A binder for this site has to satisfy two kinds of chemistry at once. The target, a DUF4879 domain-containing protein from Bacillales, presents strands and loops in which greasy phenylalanine rings lie among glutamines, charged side chains and exposed backbone. A 90-residue minibinder must cover the greasy patches without leaving the polar groups short of partners.

Target sequence: MSTFGPAPPLSFLSVYAAYSEKHPDFEYFDEFQFRSAADHGGAYMHVVTAEIGYGHLRQATMEGTRLQSIHSQHIDLTGDNIIDGWFYWWDASGFEEGQFQFQNRSTNHPWNLMSDFIFIQ

Starting binder: NKEKFYSLARRLKKGAKSIEAGKVKSFVKTTAKELEKFVKSAGLSSKTTSAVSSAANYNYDDEESSDEEDLELISNLRSVFYLTYKELKQ

Predicted starting complex, target first:
Amino acid sequence: MSTFGPAPPLSFLSVYAAYSEKHPDFEYFDEFQFRSAADHGGAYMHVVTAEIGYGHLRQATMEGTRLQSIHSQHIDLTGDNIIDGWFYWWDASGFEEGQFQFQNRSTNHPWNLMSDFIFIQ
Amino acid sequence: NKEKFYSLARRLKKGAKSIEAGKVKSFVKTTAKELEKFVKSAGLSSKTTSAVSSAANYNYDDEESSDEEDLELISNLRSVFYLTYKELKQ
């Protein structure tokens, strides 16, 4: 059972923010920022990603280790109770620094690959 | 000069943001070759240069890639960028 028409492809994907014990306030990332400005690490570290559209190959890694999502929040841009996208919280606890990578591929035409990364320091 | 690398890293982030189906191999090859030129001209360590050269000179044929291969290619490209970044910052 599906909604009317094909699911929209991914139109947006980004590494949105990170926070950790060493920097507990969210650090938000600019679109082309390739490294964190704050020092991160400690007992916990979480990275937040955002995506609009529908994908089926979502993967988040820190230093090549696949991470688990610990929280999510849907995005409803028009307020019609149809989910347009998601924020995901990824558990990178145990890392003091490293490359966070995030990628997904659209479930539908044009099957584009969207990806992003951040060098956490 | 770190500024050339920073420019390449920003272009990687922008260019990998959304890649058309069937264009991942060409994007990865082109980008890896640009990084290779940088690491050779900058005189970075033999370990870093070798890792980057391996990515740049990999045989990216014209055959259509699978979803799994595309994800691996992008991930590997970003890994050699991170290796280069780590050497440059120290």
């Amino acid at each position: 059972m599906s909604t009317f028409g094909p699911a929209p492809p991914l139109s947006f994907l980004s590494v949105y923010a990170a926070y950790s014990e060493k920097h507990p306030d969210f650090e938000y990332f600019d679109e082309f920022q390739f490294r964190s400005a704050a020092d991160h690490g400690g007992a916990y570290m979480h990275v937040v990603t955002a995506e609009i559209g529908y994908g089926h190959l979502r993967q988040a890694t820190m230093e090549g280790t696949r991470l688990q999502s610990i929280h999510s929040q849907h995005i409803d841009l028009t307020g019609d109770n149809i989910i347009d996208g998601w924020f995901y919280w990824w558990d990178a606890s145990g890392f003091e620094e490293g490359q966070f990578q995030f990628q997904n591929r659209s479930t539908n035409h044009p099957w584009n690959l969207m990806s992003d990364f951040i060098f956490i320091q | 000069n770190k500024e050339k690398f920073y420019s390449l890293a920003r272009r990687l982030k922008k260019g990998a943001k959304s890649i058309e189906a069937g264009k991942v191999k060409s994007f990865v090859k082109t980008t890896a070759k640009e990084l290779e030129k940088f690491v050779k001209s900058a005189g970075l360590s033999s370990k870093t240069t070798s890792a980057v050269s391996s990515a740049a000179n990999y045989n990216y044929d014209d055959e259509e890639s699978s979803d799994e291969e595309d994800l691996e290619l992008i991930s590997n490209l970003r890994s050699v960028f991170y290796l280069t970044y780590k050497e440059l910052k120290q």

Every structure and binding effect described here is computed, and none has been measured.

The binder meets the target mainly through its first and fourth helices and the loop after the first. Each step applies two mutations to the incumbent, the best design so far.

## Step 1: positions 70 and 85

The binder changes D to E at position 70 and Y to L at position 85, and the predicted result is a large loss of binding. In the fourth helix, D70 forms a salt bridge with the target's R105, while Y85 rests against the target's F34, R35 and F119 and hydrogen-bonds to Q121. Leucine lacks the ring and hydroxyl, but the variant cannot be placed reliably, so its contacts are unknown.

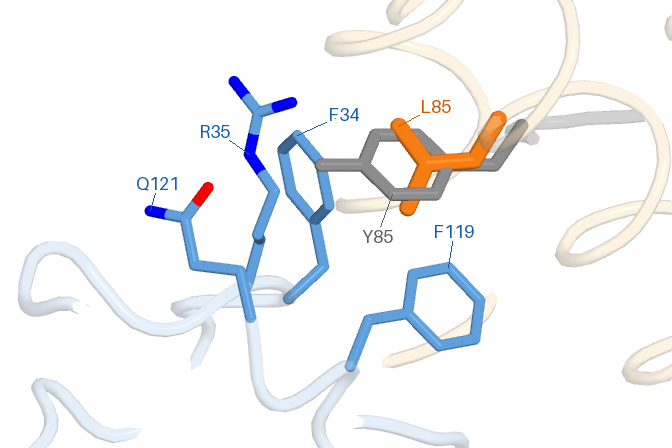
Y to L at position 85, with the old side chain gray, the new one orange and the target's F34, R35, F119 and Q121 blue. Dashes in these pictures mark polar contacts in a single prediction; some don't hold up in repeat predictions, and the text doesn't count them.

## Step 2: positions 10 and 82

Benchmarked against the incumbent, R to Y at position 10 with Y to P at position 82 ranks far lower for predicted binding. The binder's R10 touches the target's F34, and Y82 covers the target's E63, G98, Q99 and F119. No dependable arrangement emerges for the variant. Proline removes a broad ring and may also disrupt the helix, since it lacks a backbone NH.

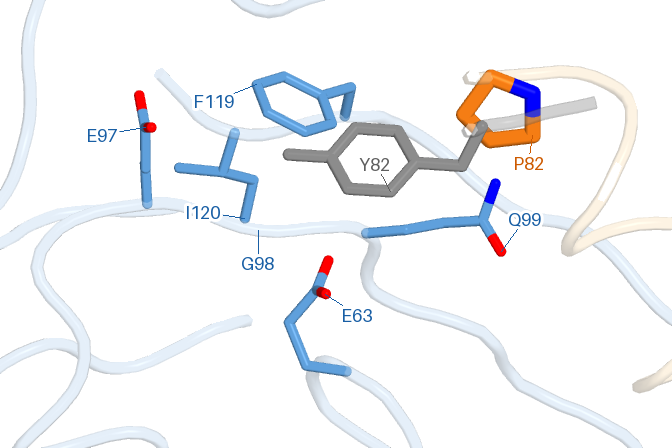
Y to P at position 82, near the target's E63, G98, Q99 and F119.

## Step 3: positions 9 and 14

With A to L at position 9 and K to I at position 14, the variant is a better predicted binder and becomes the incumbent. In the first helix, A9 reaches only the target's F34, whereas L9 also reaches F117 and F119. I14 keeps the lysine's contact with the target's F32. Both put hydrocarbon against aromatic rings, which plausibly outweighs the hydrogen bonds that the binder's R78 loses to the target's Q101 and Q103.

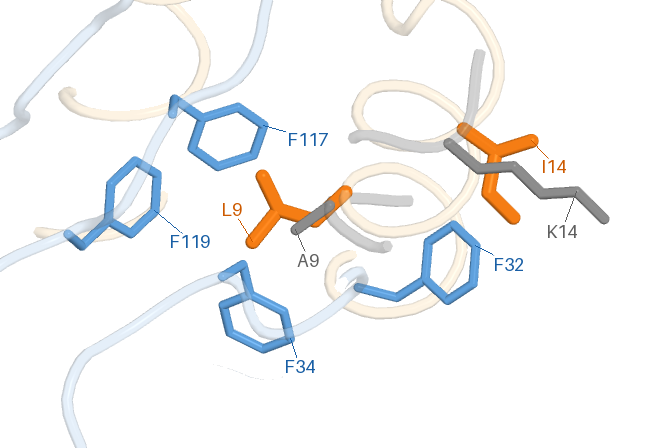
A to L at position 9 and K to I at position 14, among the target's F32, F34, F117 and F119.

## Step 4: positions 13 and 71

The computed outcome of K to Q at position 13 and L to R at position 71 is a large loss in binding. The binder's K13 lies along the target's F32, Q33 and F117, hydrogen-bonds to the backbone of the last two, and forms a salt bridge with D116. Glutamine lacks that charge, while arginine adds one where L71 meets the target's Q103. The variant's position is too uncertain to show which matters.

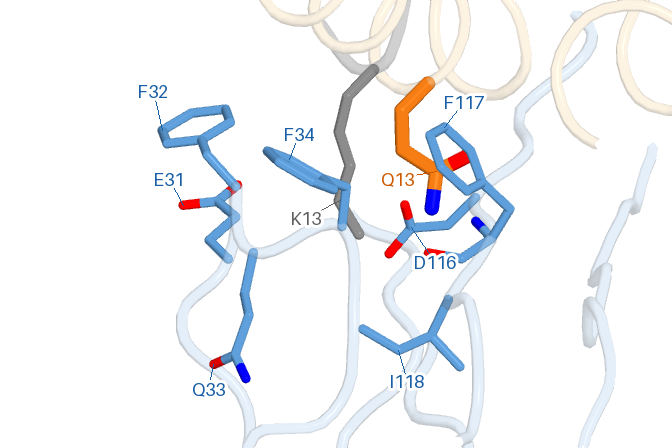
K to Q at position 13, laid onto the earlier design's pose near the target's F32, Q33, D116 and F117.

## Step 5: positions 14 and 82

For I to M at position 14 and Y to D at position 82, the binding prediction falls far below the incumbent's. M14 still touches the target's F32. D82 hydrogen-bonds to the target's Q99, but abandons the tyrosine's contacts with G98 and F119 and brings a negative charge close to E63. Lost coverage and repulsion are both likely costs.

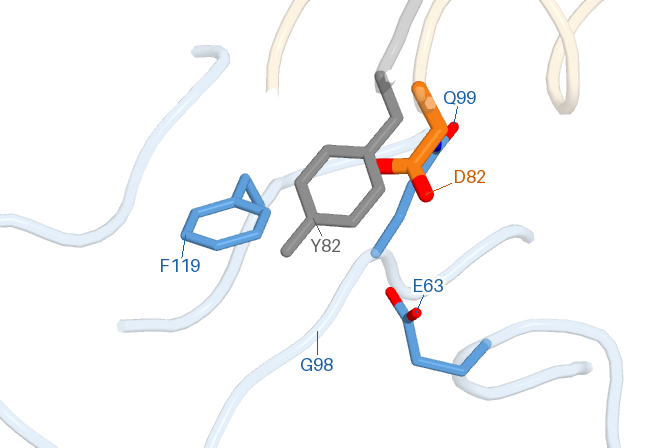
Y to D at position 82, near the target's E63, G98, Q99 and F119.

## Step 6: positions 17 and 82

K to R at position 17 with Y to S at position 82 ranks far below the incumbent for modelled binding. The binder's K17, ending the first helix, hydrogen-bonds to the backbone of the target's L13 and S115 and pairs with D116. R17 gives these up and pairs with the target's E31, so keeping a charge need not keep its partner. The small S82 retains the target's Q99 and F119 but loses E63 and G98.

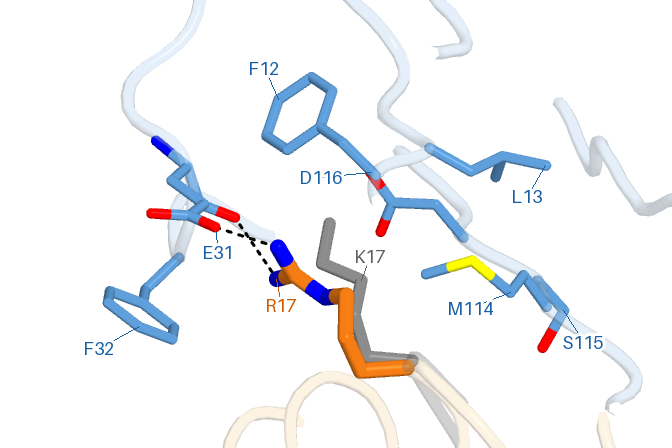
K to R at position 17, near the target's L13, E31, M114, S115 and D116.

## Step 7: positions 14 and 67

Changing I to L at position 14 and D to E at position 67 gives a worse predicted binder than the incumbent. L14 keeps the contact with the target's F32. In the fourth helix, the longer E67 still touches the target's L57 and gains a hydrogen bond to H56, but meets R105 without the aspartate's salt bridge. That exchange may be unfavorable.

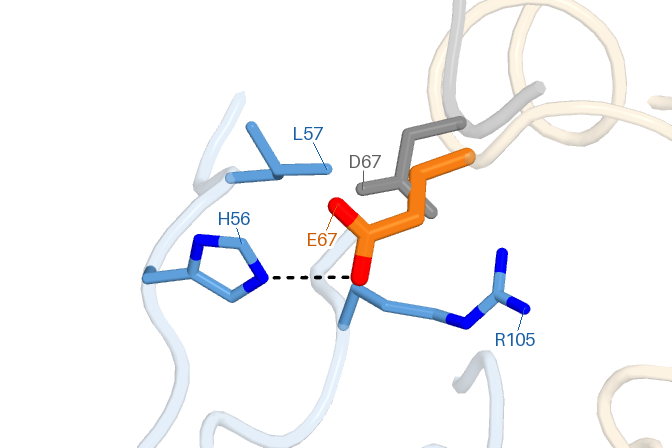
D to E at position 67, near the target's H56, L57 and R105.

## Step 8: positions 18 and 70

The predicted outcome of S to N at position 18 and D to L at position 70 is improved binding, and both mutations are carried forward. In the loop, N18 preserves the serine's hydrogen bond to the target's N112 and contact with M114. L70 trades a salt bridge with the target's R105 for contact with L113. Because the binder's D67 still pairs with R105, a greasy contact may be worth more here than another acid, though the mutations are not tested separately.

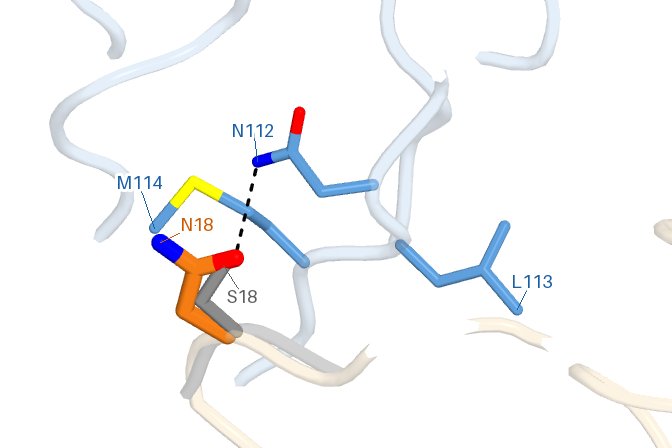
S to N at position 18, beside the target's N112, L113 and M114.

## Step 9: positions 13 and 67

Binding is modelled for K to T at position 13 and D to Q at position 67, and the result is a large loss. The mutations remove the charges that pair with the target's D116 and R105, and threonine is probably too short for the lysine's backbone hydrogen bonds. No trustworthy complex is available to confirm this.

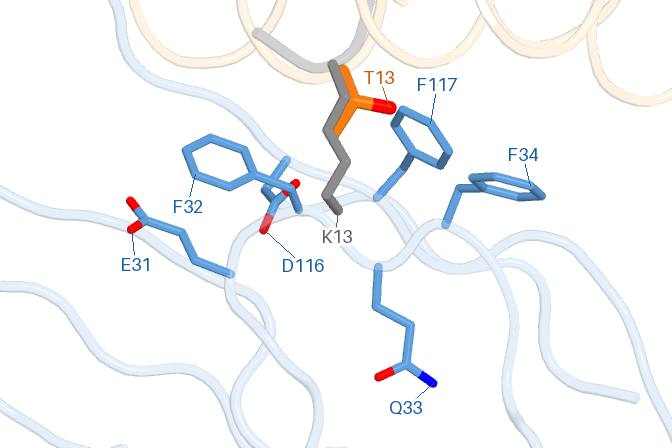
K to T at position 13, laid onto the earlier design's pose near the target's F32, Q33, D116 and F117.

## Step 10: positions 68 and 85

Against the incumbent, E to Q at position 68 with Y to R at position 85 ranks far lower for predicted binding. In the fourth helix, E68 touches the target's L57, and Y85 now rests on the target's R35 and F119. An arginine there could repel R35, but this is conjecture because the variant's placement is unresolved.

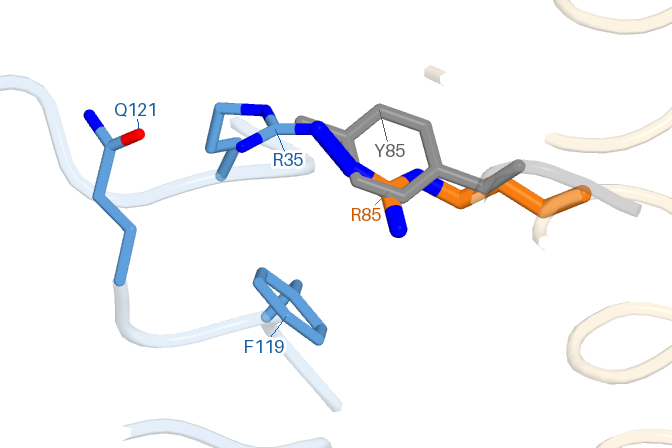
Y to R at position 85, near the target's R35, F119 and Q121.

## Step 11: positions 6 and 16

With Y to F at position 6 and A to E at position 16, the variant is predicted to bind about as well as the incumbent, which stays. In the first helix, F6 loses the hydrogen bond to the target's R35 but lies against it and F34. Where alanine bonds to the target's S115 through its backbone, E16 hydrogen-bonds to S115 and also touches D116 and F117. The binder's N18 loses its contacts, so gains and losses may cancel.

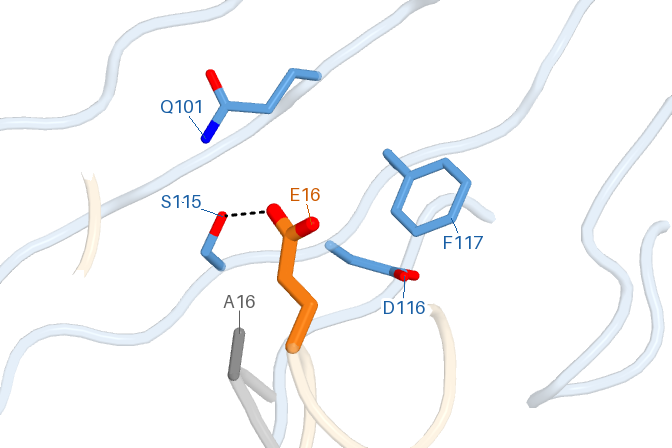
A to E at position 16, near the target's Q101, S115, D116 and F117.

## Step 12: positions 17 and 85

The modelled outcome of K to G at position 17 and Y to Q at position 85 is a steep drop in binding. G17 only grazes the target's L113, M114 and S115, without the lysine's hydrogen bonds or salt bridge. Q85 leaves the target's R35 and F119 and just brushes F34. The binder seems to loosen at both ends of the interface.

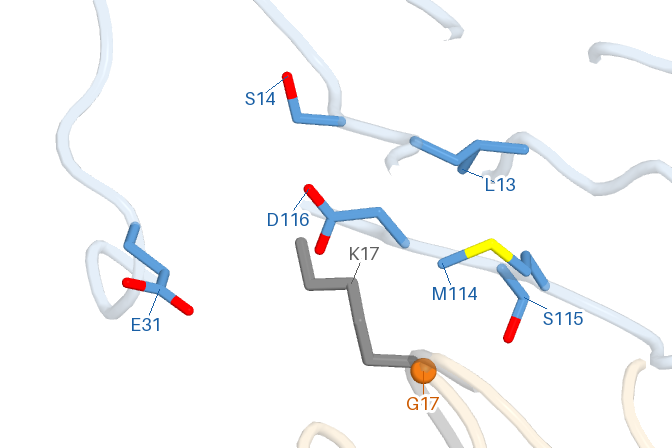
K to G at position 17, near the target's L13, M114, S115 and D116.

## Step 13: positions 9 and 17

For L to E at position 9 and K to Y at position 17, the predicted result is a large loss of binding. E9 keeps the target's F34 and gains a salt bridge with R35, but leaves F117 and F119. Y17 preserves the backbone hydrogen bonds and touches the target's L13 and M114, yet cannot pair with D116. A new ion pair apparently does not repay these losses.

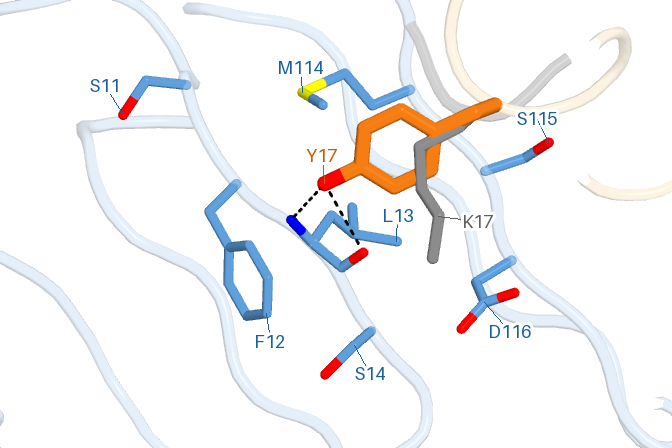
K to Y at position 17, near the target's L13, M114, S115 and D116.

## Step 14: positions 13 and 67

K to I at position 13 with D to E at position 67 ranks far beneath the incumbent for computed binding. Of the lysine's target partners, I13 keeps only F32, and its hydrocarbon side chain can make no polar bonds. E67 makes no lasting contact. As in step 7, glutamate fails to reproduce the salt bridge with the target's R105, suggesting that length matters alongside charge.

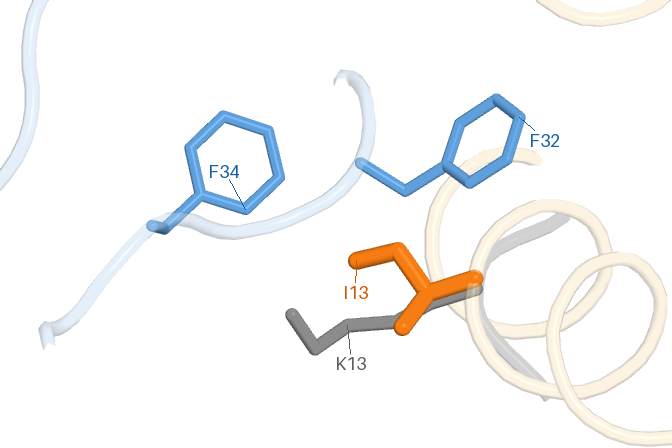
K to I at position 13, with the old binder laid onto the new pose near the target's F32 and F34.

## Step 15: positions 70 and 85

Changing L to V at position 70 and Y to L at position 85 yields a much worse predicted binder. The shorter V70 no longer holds contact with the target's L113, and L85 keeps the target's F119 but loses R35. The binder's K89 also comes close to the like-charged R35. Greasy character without reach appears insufficient.

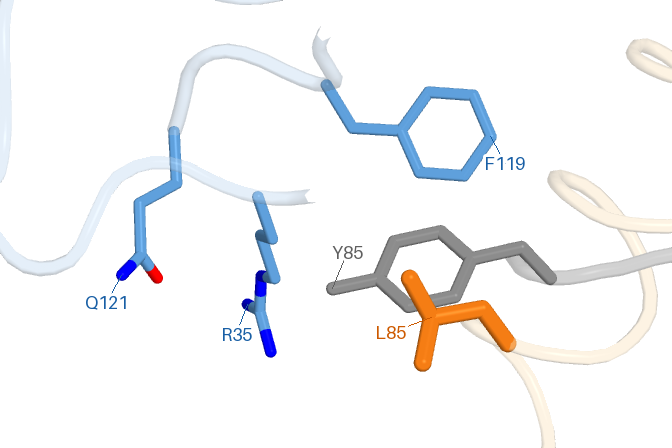
Y to L at position 85, near the target's R35, F119 and Q121.

## Step 16: positions 68 and 85

The predicted outcome of E to Y at position 68 and Y to I at position 85 is much weaker binding. Y68 touches the target's L57, as glutamate does. I85, like leucine, keeps the target's F119 but loses R35, and the binder's Y6 loses its hydrogen bond to R35. A flat ring may suit the arginine's planar end better than a branched chain does.

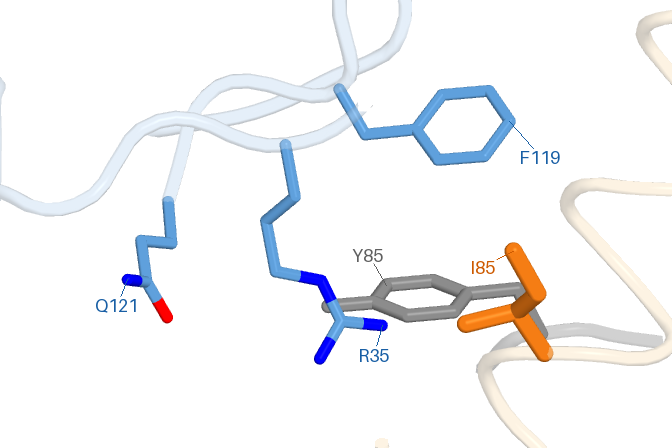
Y to I at position 85, near the target's R35, F119 and Q121.

## Step 17: positions 17 and 75

Binding is computed for K to Y at position 17 and S to D at position 75, and it falls far short of the incumbent's. Y17 again keeps the backbone bonds and forfeits the salt bridge with the target's D116. In the fourth helix, D75 shifts its side-chain hydrogen bond from the target's Q101 to Q103. The missing salt bridge is common to every replacement at position 17, making it a reasonable suspect.

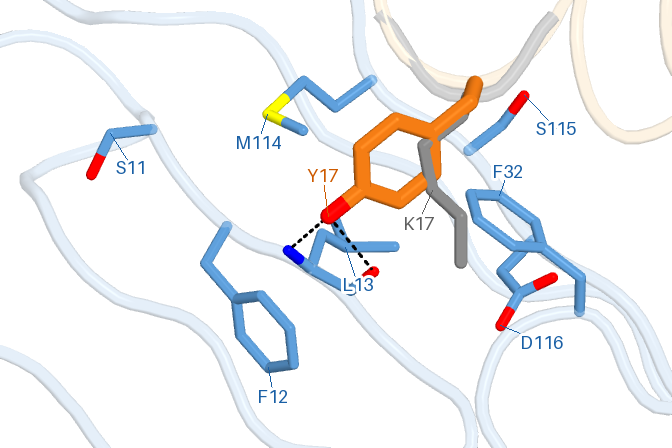
K to Y at position 17, near the target's L13, F32, M114, S115 and D116.

## Step 18: positions 13 and 68

Benchmarked against the incumbent, K to L at position 13 with E to M at position 68 ranks far lower for predicted binding. Methionine could in principle suit the target's L57, but leucine cannot supply the lysine's bonds to the target's backbone and D116. The model settles on no clear complex, so the contacts offer no explanation.

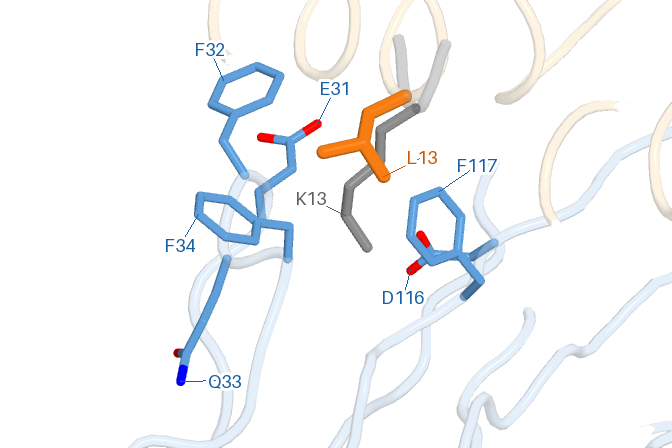
K to L at position 13, near the target's F32, Q33, D116 and F117.

## Step 19: positions 13 and 68

With K to Y at position 13 and E to L at position 68, the variant is a worse predicted binder than the incumbent. L68 keeps the contact with the target's L57. Y13 loses the lysine's polar bonds but spreads across the target's E31, F32, F34 and F117. This aromatic contact may explain why the loss is milder than with the other replacements at position 13.

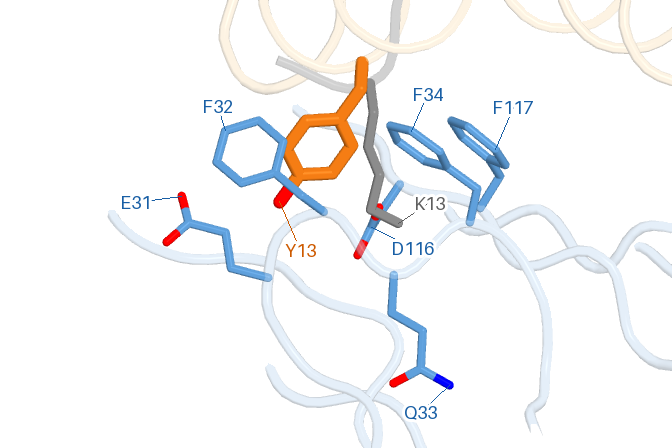
K to Y at position 13, among the target's E31, F32, F34 and F117.

## What this target wants

The best design comes from step 8 and is predicted to bind far better than the start. It carries A to L at position 9, K to I at position 14, S to N at position 18 and D to L at position 70.

Final binder: NKEKFYSLLRRLKIGAKNIEAGKVKSFVKTTAKELEKFVKSAGLSSKTTSAVSSAANYNYDDEESSDEELLELISNLRSVFYLTYKELKQ

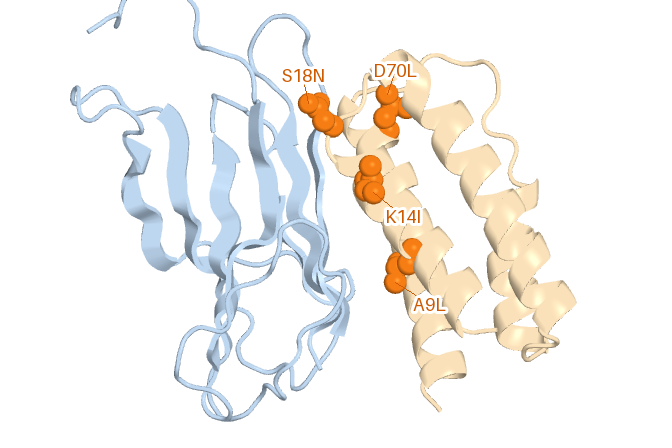
The whole final complex, with the target pale blue, the binder pale orange and the side chains that differ from the start as orange spheres.

Because mutations come in pairs, preferences at single positions are inferences. In the binder's first helix, the predictions favor leucine at position 9 against the target's F34, F117 and F119, and isoleucine at 14 against F32. They favor lysines at 13 and 17, both paired with the target's D116 beside a run of backbone hydrogen bonds. Asparagine at 18 suits the target's N112, and positions 6 and 16 appear more tolerant.

In the fourth helix, the predictions favor aspartate at 67 for the target's R105, leucine at 70 for L113, and tyrosines at 82 and 85 around F119. The binder's R78 and I19 also contact the target's strands but are never varied. The predictions argue against replacing either lysine, giving up the rings at 82 or 85, lengthening the acid at 67, shortening the leucine at 70, or placing an acid among the target's phenylalanines or beside its E63.